Scientist: A tyrosine sits in a loop of our target, a putative endonuclease from Flavobacteriales, facing the nanobody's CDR1 and CDR2. Both chains are numbered sequentially, without an antibody scheme.

Target: MKNYYVYIIKCSDKSYYVGITNNIERRIFEHQEGIDPYSYTFKRRPIELMFKKEFINVDQAIQFEKQLKGWSRKKKEAIINNQWDKLSELSKNNQDSSTGSE

Starting nanobody: QVQLVESGGGLVQAGGSLRLSCAASGRTSSIYYMGWFRQAPGKERDIVAAIRTSDGNTYYADSVKGRFTISRDNAKNTVYLQMNSLKPEDTAVYYCNALQKSGPYDDSEYSWGQGTQVTVSS

This is the structural model for those sequences.
């Protein structure tokens, strides 16, 4: 049985990368070691794993990964800090994009 | 799984040329890129060159740009590394690798060859 992980890593330029994998240890190793020159993270190492969430159902993992990629920086930081209750408040603000004074 | 077989390594004088080949067999349809890494004695393995299968985009390490050329024969699932103007610092074991993507996202699997020795004498 394969489990899937949706994860967030923080890059050296302080940007966040959202990914999905069936082997989180291998994927983090690949990011850190610079094995994939075509990855977003290759020129932005070192990286740090900030969040992971395990799924048994691959479709649920894909849906969550797509949602997470579309979230603002503040929403991503909220789940990194285990502050899921703040997501509702952050979503009600039409200006919760990463467009400045954040 | 994908099996990778390298060939073309050897001993060459500085300034000379070698052409490495890497033939892929097995489940080749999911290969996302193929490439070459090298490891000199006492050093970490470093990327040398890569070619992405979808569009042929190439990547080269700065230390080999202008001297090495990676190419791919799609029909044979084979990549080549043409190494020109070789220097003693190019001495290393050269490994072919392939990255497969077999799932909907970021499901990846790396395959590695056994390596081929390249020795450049001064």
């Amino acid at each position: 049985m394969k489990n899937y992980y949706v994860y967030i890593i923080k890059c050296s330029d302080k940007s966040y990368y959202v990914g999905i994998t069936n082997n989180i240890e291998r994927r983090i190793f690949e990011h850190q070691e610079g094995i994939d020159p075509y990855s977003y993270t290759f020129k932005r190492r070192p990286i740090e794993l900030m969040f992971k969430k395990e799924f048994i159902n691959v479709d649920q993992a894909i849906q969550f990964e797509k949602q997470l990629k579309g979230w603002s920086r503040k929403k991503k930081e909220a789940i990194i800090n285990n502050q899921w209750d703040k997501l509702s408040e952050l979503s009600k603000n039409n200006q919760d994009s990463s467009t400045g004074s954040e | 799984q994908v099996q990778l077989v390298e060939s073309g390594g050897g001993l060459v004088q500085a300034g000379g040329s070698l052409r490495l080949s890497c033939a892929a067999s097995g489940r080749t349809s999911s290969i996302y890129y193929m490439g070459w890494f090298r490891q000199a004695p006492g050093k970490e393995r470093d990327i040398v060159a890569a070619i992405r299968t979808s569009d042929g985009n190439t990547y080269y390490a700065d230390s080999v740009k202008g001297r090495f050329t990676i190419s791919r024969d799609n029909a044979k699932n084979t990549v080549y590394l043409q190494m020109n103007s070789l220097k003693p610092e190019d001495t290393a074991v050269y490994y072919c690798n392939a990255l497969q993507k077999s799932g909907p996202y970021d499901d990846s699997e790396y395959s590695w060859g056994q390596g081929t020795q390249v020795t450049v004498s001064s």

Colleague: That is the target's Tyr38, in a loop running from Ile35 to Phe42. The binder's CDR3 reaches a neighboring patch around the target's Ile20, Asn22 and Arg26. All structures and binding effects here are computed, not measured.

Scientist: What does isoleucine in place of Leu99 do in CDR3?

Colleague: The candidate ranks lower. Leucine rests against the target's Asp36, but the candidate has no reliable placement, so the cause is unclear.

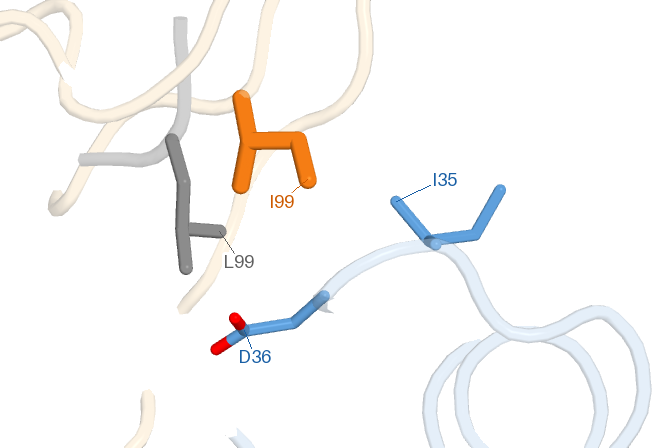
Isoleucine in place of Leu99 near target Ile35 and Asp36, with the old side chain gray, the new orange and target residues blue. Only one of the repeated predictions is pictured each time, with dashes for its possible hydrogen bonds; only those that persist from model to model count as bonds in the text.

Scientist: And glutamate in place of Arg52, alanine in place of Tyr105 and leucine in place of Tyr110?

Colleague: The predicted effect is negative. The originals contact the target's Tyr38, Ile20 and Ile62, and Glu30 and Ile35, respectively. Shrinking the tyrosines may sacrifice packing, but the new arrangement is uncertain.

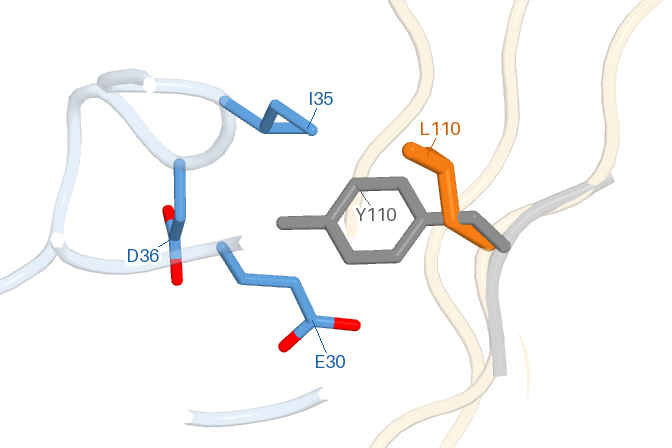
Leucine in place of Tyr110, laid onto the parent's pose, near target Glu30, Ile35 and Asp36.

Scientist: What about serine in place of Arg52, phenylalanine in place of Tyr105 and asparagine in place of Tyr110?

Colleague: That is inferior by the score. Phenylalanine keeps a ring, but with the docking unresolved, no single substitution can be blamed.

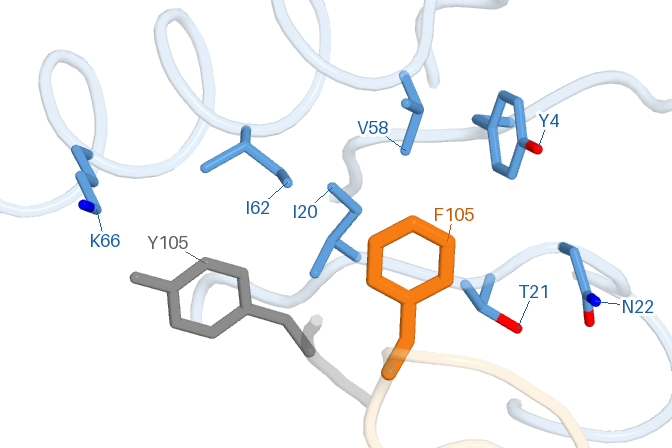
Phenylalanine in place of Tyr105 near target Ile20, Val58 and Ile62.

Scientist: Proline in place of Gly103?

Colleague: The ranking hardly moves, and the parent stays. Neither residue holds a lasting target contact. Nearby, the binder's Asp107 gains a hydrogen bond to target Thr21, while Ser108 loses one to target Glu30.

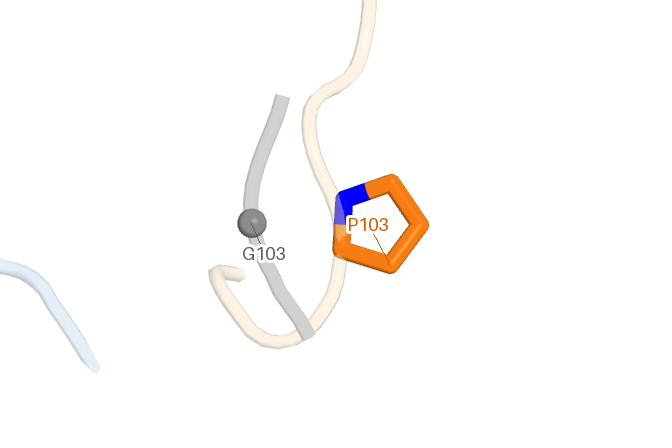
Proline in place of Gly103, with no target residue close enough to draw.

Scientist: Tryptophan in place of Tyr33, valine in place of Tyr59 and glycine in place of Asp107?

Colleague: Together they are expected to hurt. The parent's tyrosines cover the target's loop, and Asp107 hydrogen-bonds to target Asn22's backbone. Glycine cannot offer that side-chain bond, though the candidate's placement is doubtful.

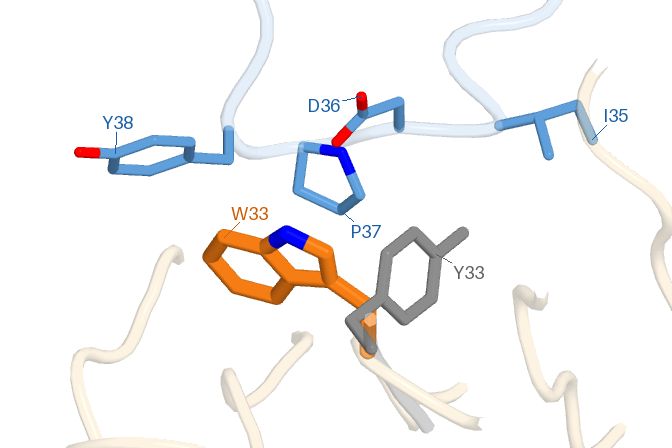
Tryptophan in place of Tyr33 near target Ile35 through Tyr38.

Scientist: How about arginine in place of Tyr32, phenylalanine in place of Tyr59 and phenylalanine in place of Asp106?

Colleague: It scores about level, and the parent stays. Tyr32 lies against target Tyr38, and Asp106 forms a salt bridge with target Arg27. Phenylalanine cannot keep that bridge, and no dependable model explains the tie.

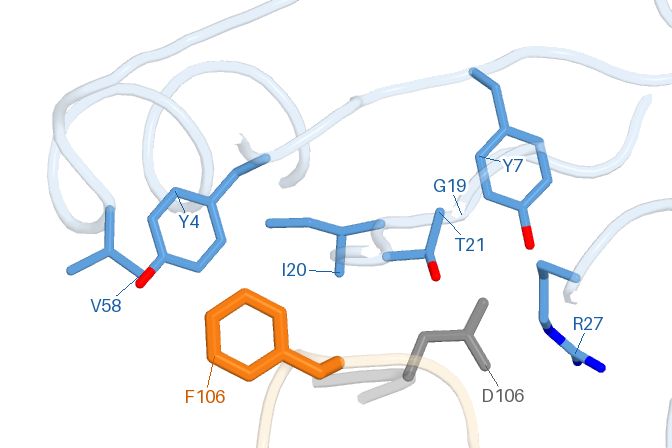
Phenylalanine in place of Asp106 near target Tyr7, Ile20 and Arg27.

Scientist: Tryptophan in place of Asn57, with threonine in place of Asp107?

Colleague: This ranks lower. The originals hydrogen-bond to the target's Tyr38 and Asn22, respectively. Whether those bonds survive is unknown, since the docking is unsettled.

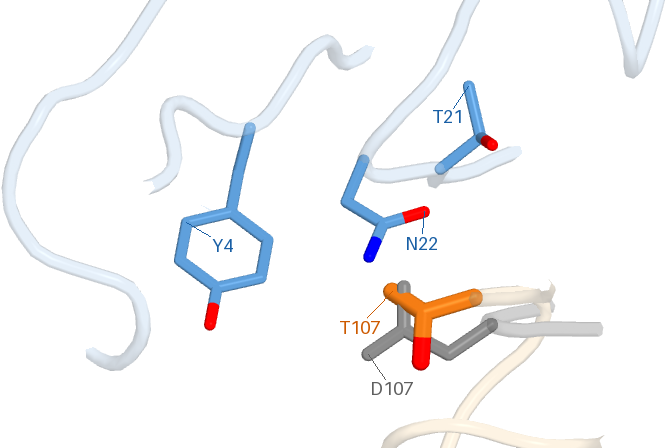
Threonine in place of Asp107 near target Tyr4, Thr21 and Asn22.

Scientist: Isoleucine in place of Asn97, at the base of CDR3?

Colleague: The modelled interface improves greatly, making this the parent. Both residues only graze the target's Ile35, so contacts don't explain the gain. A hydrophobic side chain may suit that neighbor better, or steady CDR3.

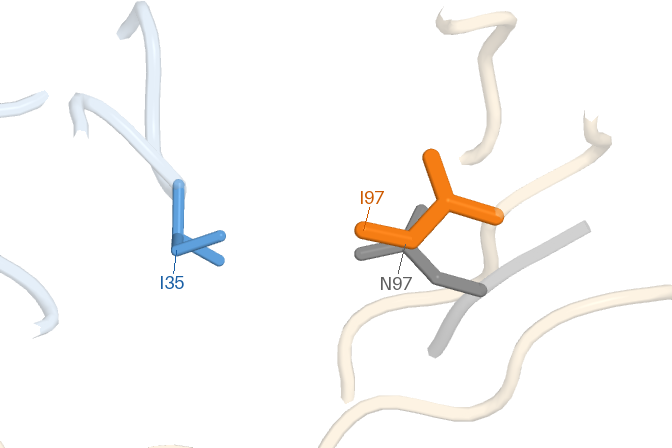
Isoleucine in place of Asn97 near target Ile35.

Scientist: Methionine in place of both Tyr33 and Ala50?

Colleague: The predicted effect is strongly negative. Tyr33 hydrogen-bonds to target Ile35's backbone, and Ala50 sits against target Tyr38. A longer residue at 50 might crowd that ring, but the candidate has no trustworthy placement.

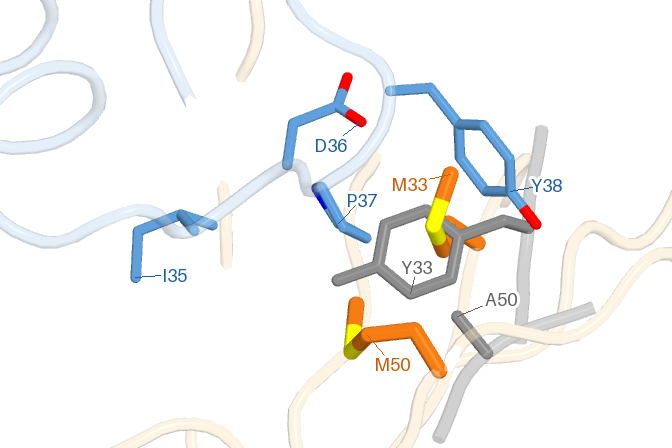
Methionine in place of Tyr33 and Ala50 near target Ile35 through Tyr38.

Scientist: Valine in place of Arg52 and tryptophan in place of Pro104?

Colleague: That is far inferior by the score. Arg52 lies along target Tyr38, while Pro104 has no steady partner. Lost packing or an altered CDR3 shape could be responsible; the new contacts are unresolved.

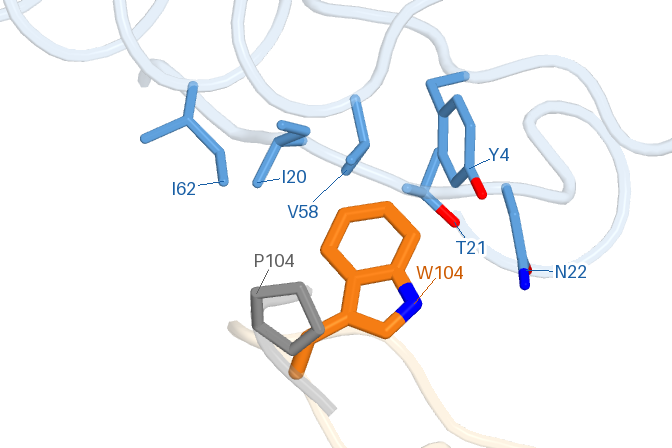
Tryptophan in place of Pro104 near target Tyr4, Val58 and Ile62.

Scientist: Threonine in place of Tyr105 and valine in place of Ser108?

Colleague: The pair ranks higher and is carried forward. Position 105 keeps target Tyr4 and trades target Val58 for Ile20. Valine gives up serine's hydrogen bond to target Glu30, while the binder's Ile97 and Trp112 settle against target Ile35. That packing may outweigh the lost polar contacts, including binder Asp106's bridge to target Arg27.

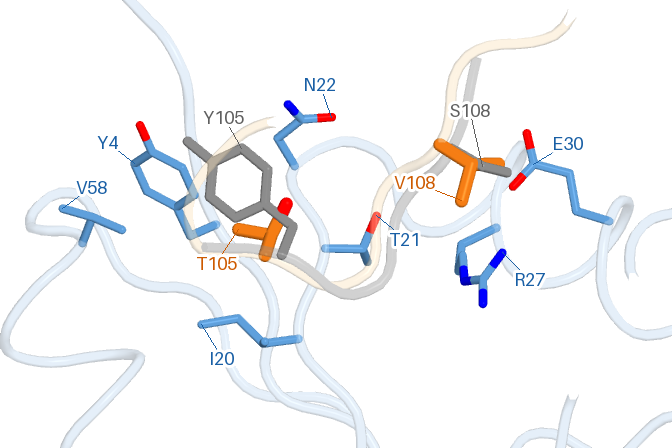
Threonine in place of Tyr105 and valine in place of Ser108 near target Tyr4, Ile20, Arg27 and Glu30.

Scientist: Lysine in place of Arg52?

Colleague: The predicted effect is neutral, so arginine stays. Lysine, also long and positive, preserves the packing and backbone hydrogen bond with target Tyr38.

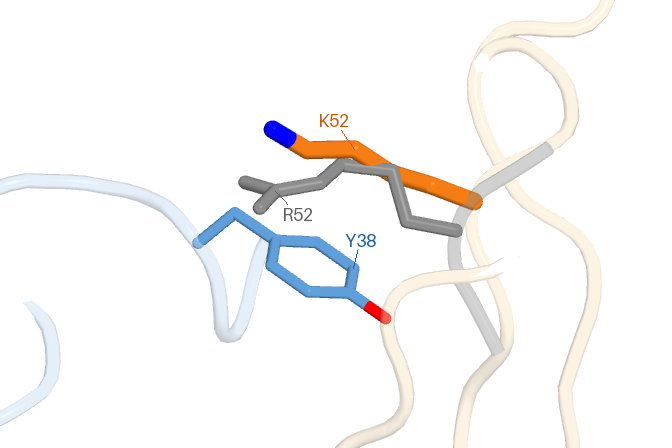
Lysine in place of Arg52 near target Tyr38.

Scientist: What does isoleucine in place of Leu99 do in this parent?

Colleague: It is expected to hurt. Both isomers lean on target Ile35, and the binder's Tyr110 even gains a hydrogen bond to target Glu30, so the contacts leave the drop unexplained.

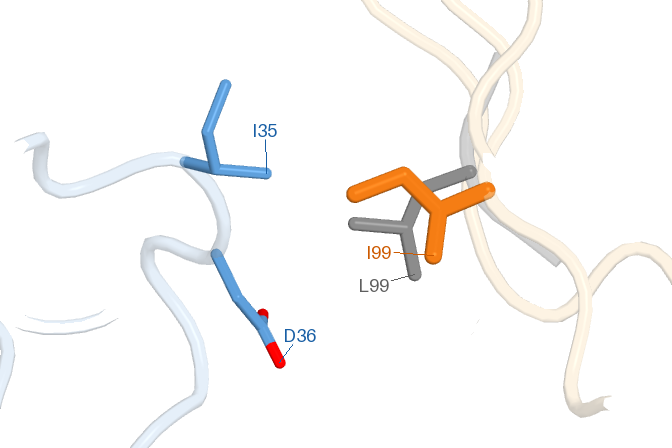
Isoleucine in place of Leu99 near target Ile35 and Asp36.

Scientist: Glutamate in place of Asp107?

Colleague: The modelled interface deteriorates. Glutamate keeps the hydrogen bonds to target Thr21 and Asn22 and the salt bridge to target Arg26. Perhaps the longer, more flexible side chain makes them at greater cost.

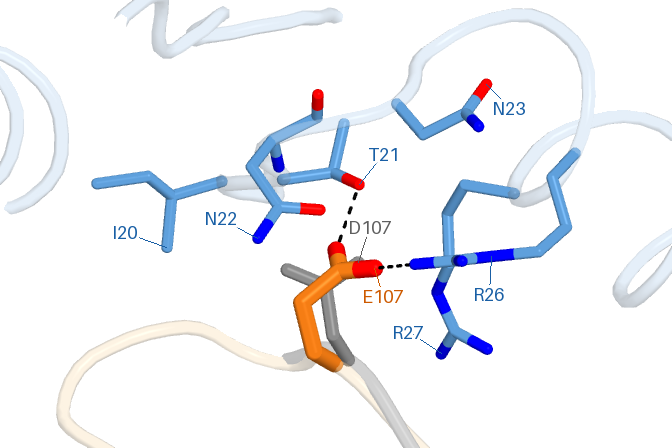
Glutamate in place of Asp107 near target Thr21, Asn22 and Arg26.

Scientist: Glycine in place of Tyr59, in CDR2?

Colleague: It ranks much lower. The ring covers the target's Pro37 and Phe42, whereas glycine merely brushes target Tyr38. Uncovering that hydrophobic patch is the likely cost.

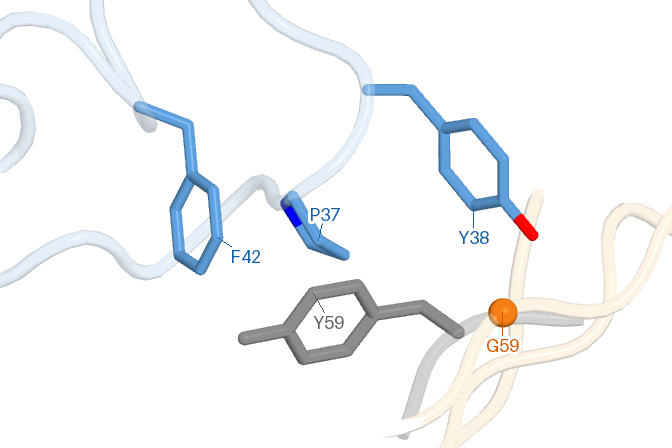
Glycine in place of Tyr59 near target Pro37, Tyr38 and Phe42.

Scientist: Arginine in place of Pro104, threonine in place of Asp106 and serine in place of Tyr110?

Colleague: This is superior by the score and becomes the parent. Arginine forms a salt bridge with target Asp59. Threonine gives up aspartate's bonds to target Tyr17 and Ile20, but hydrogen-bonds to target Glu65, where aspartate faced a like charge. Serine sheds most of tyrosine's packing, and the binder's Arg45 pairs with target Glu33. Better charge matching plausibly helps, though no substitution is isolated.

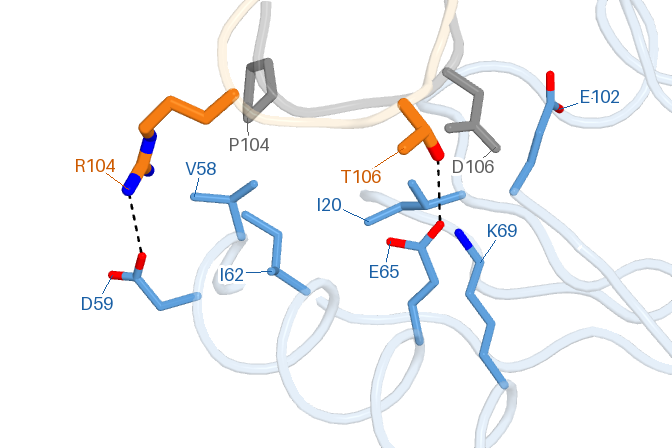
Threonine in place of Asp106 and arginine in place of Pro104 near target Ile20, Asp59 and Glu65.

Scientist: Valine in place of Tyr33, isoleucine in place of Leu99 and proline in place of Gly103?

Colleague: The modelled interface improves, and all three are kept. Valine touches only target Tyr38, losing tyrosine's wider loop contacts, while the binder's Asn57 and Tyr59 gain hydrogen bonds to that residue. Isoleucine retains target Ile35 and Asp36, proline has no steady contact, and binder Arg104 loses its salt bridge. Since the isoleucine alone ranks lower in earlier parents, its companions or the changed surroundings probably matter.

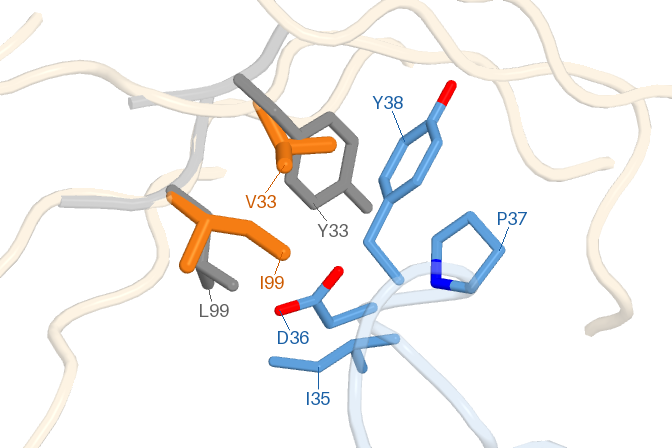
Valine in place of Tyr33 and isoleucine in place of Leu99 near target Ile35 through Tyr38.

Scientist: Aspartate in place of Tyr59, valine in place of Ile97 and threonine in place of Val108?

Colleague: The predicted effect is negative. Aspartate loses the ring's packing with target Pro37 and Phe42, and valine scarcely reaches target Ile35. Threonine's new hydrogen bond to target Arg27 apparently cannot compensate.

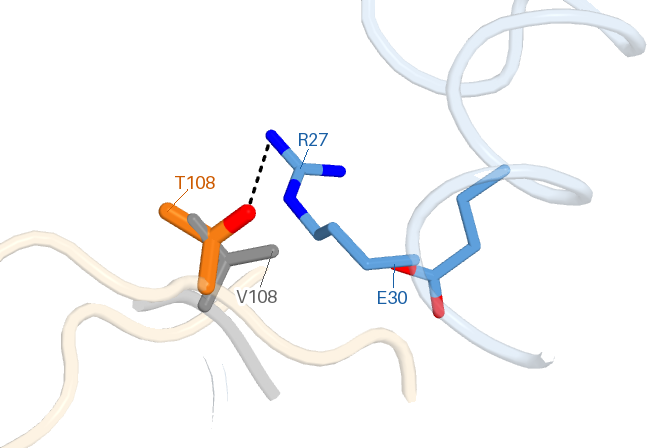
Threonine in place of Val108 near target Arg27 and Glu30.

Scientist: Threonine in place of Arg52, leucine in place of Thr106 and asparagine in place of Asp107?

Colleague: The candidate ranks lower. Position 52 still meets target Tyr38, but leucine drops the hydrogen bond to target Glu65. Asparagine keeps the bonds to target Thr21 and Asn22 yet loses the salt bridge to target Arg26. Either loss could contribute.

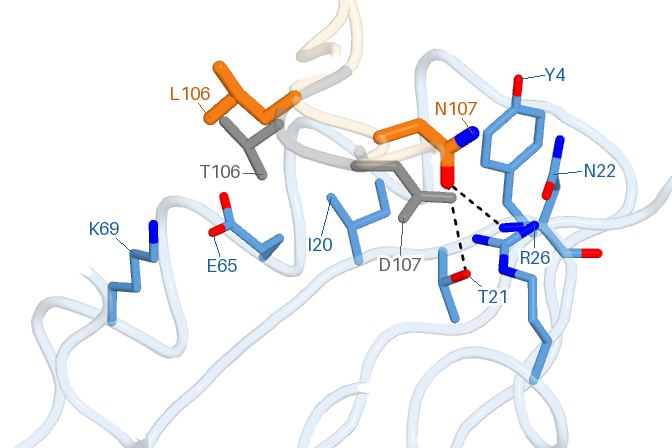
Asparagine in place of Asp107 and leucine in place of Thr106 near target Thr21, Asn22, Arg26 and Glu65.

Scientist: Which design is best overall?

Colleague: The current parent, with Val33, Ile97, Ile99, Pro103, Arg104, Thr105, Thr106, Val108 and Ser110. It ranks far above the start, and its predicted interface is confident.

Final nanobody: QVQLVESGGGLVQAGGSLRLSCAASGRTSSIYVMGWFRQAPGKERDIVAAIRTSDGNTYYADSVKGRFTISRDNAKNTVYLQMNSLKPEDTAVYYCIAIQKSPRTTDVESSWGQGTQVTVSS

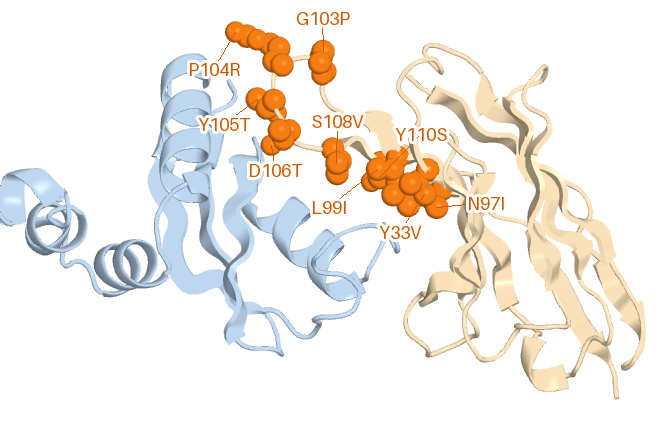
The final complex, with the target pale blue, the binder pale orange and side chains that differ from the start as orange spheres.

Scientist: So what does this target want?

Colleague: The predictions favor hydrophobic cover for its loop: an aromatic ring at binder position 59 over target Pro37 and Phe42, and isoleucine at 97 beside target Ile35. The binder's Val33, Ala50, Arg52 and Asn57 surround target Tyr38, with lysine an equal alternative at 52.

In CDR3, they favor a short acid at 107 for target Thr21, Asn22 and Arg26. Compact residues at 105 and 108 and a neutral hydrogen-bonding residue at 106, facing target Glu65, also fit, though that evidence comes from combined substitutions. The predictions argue against stripping the ring from 59, lengthening 107 and, more tentatively, neutralizing 107 or adding bulk at 50.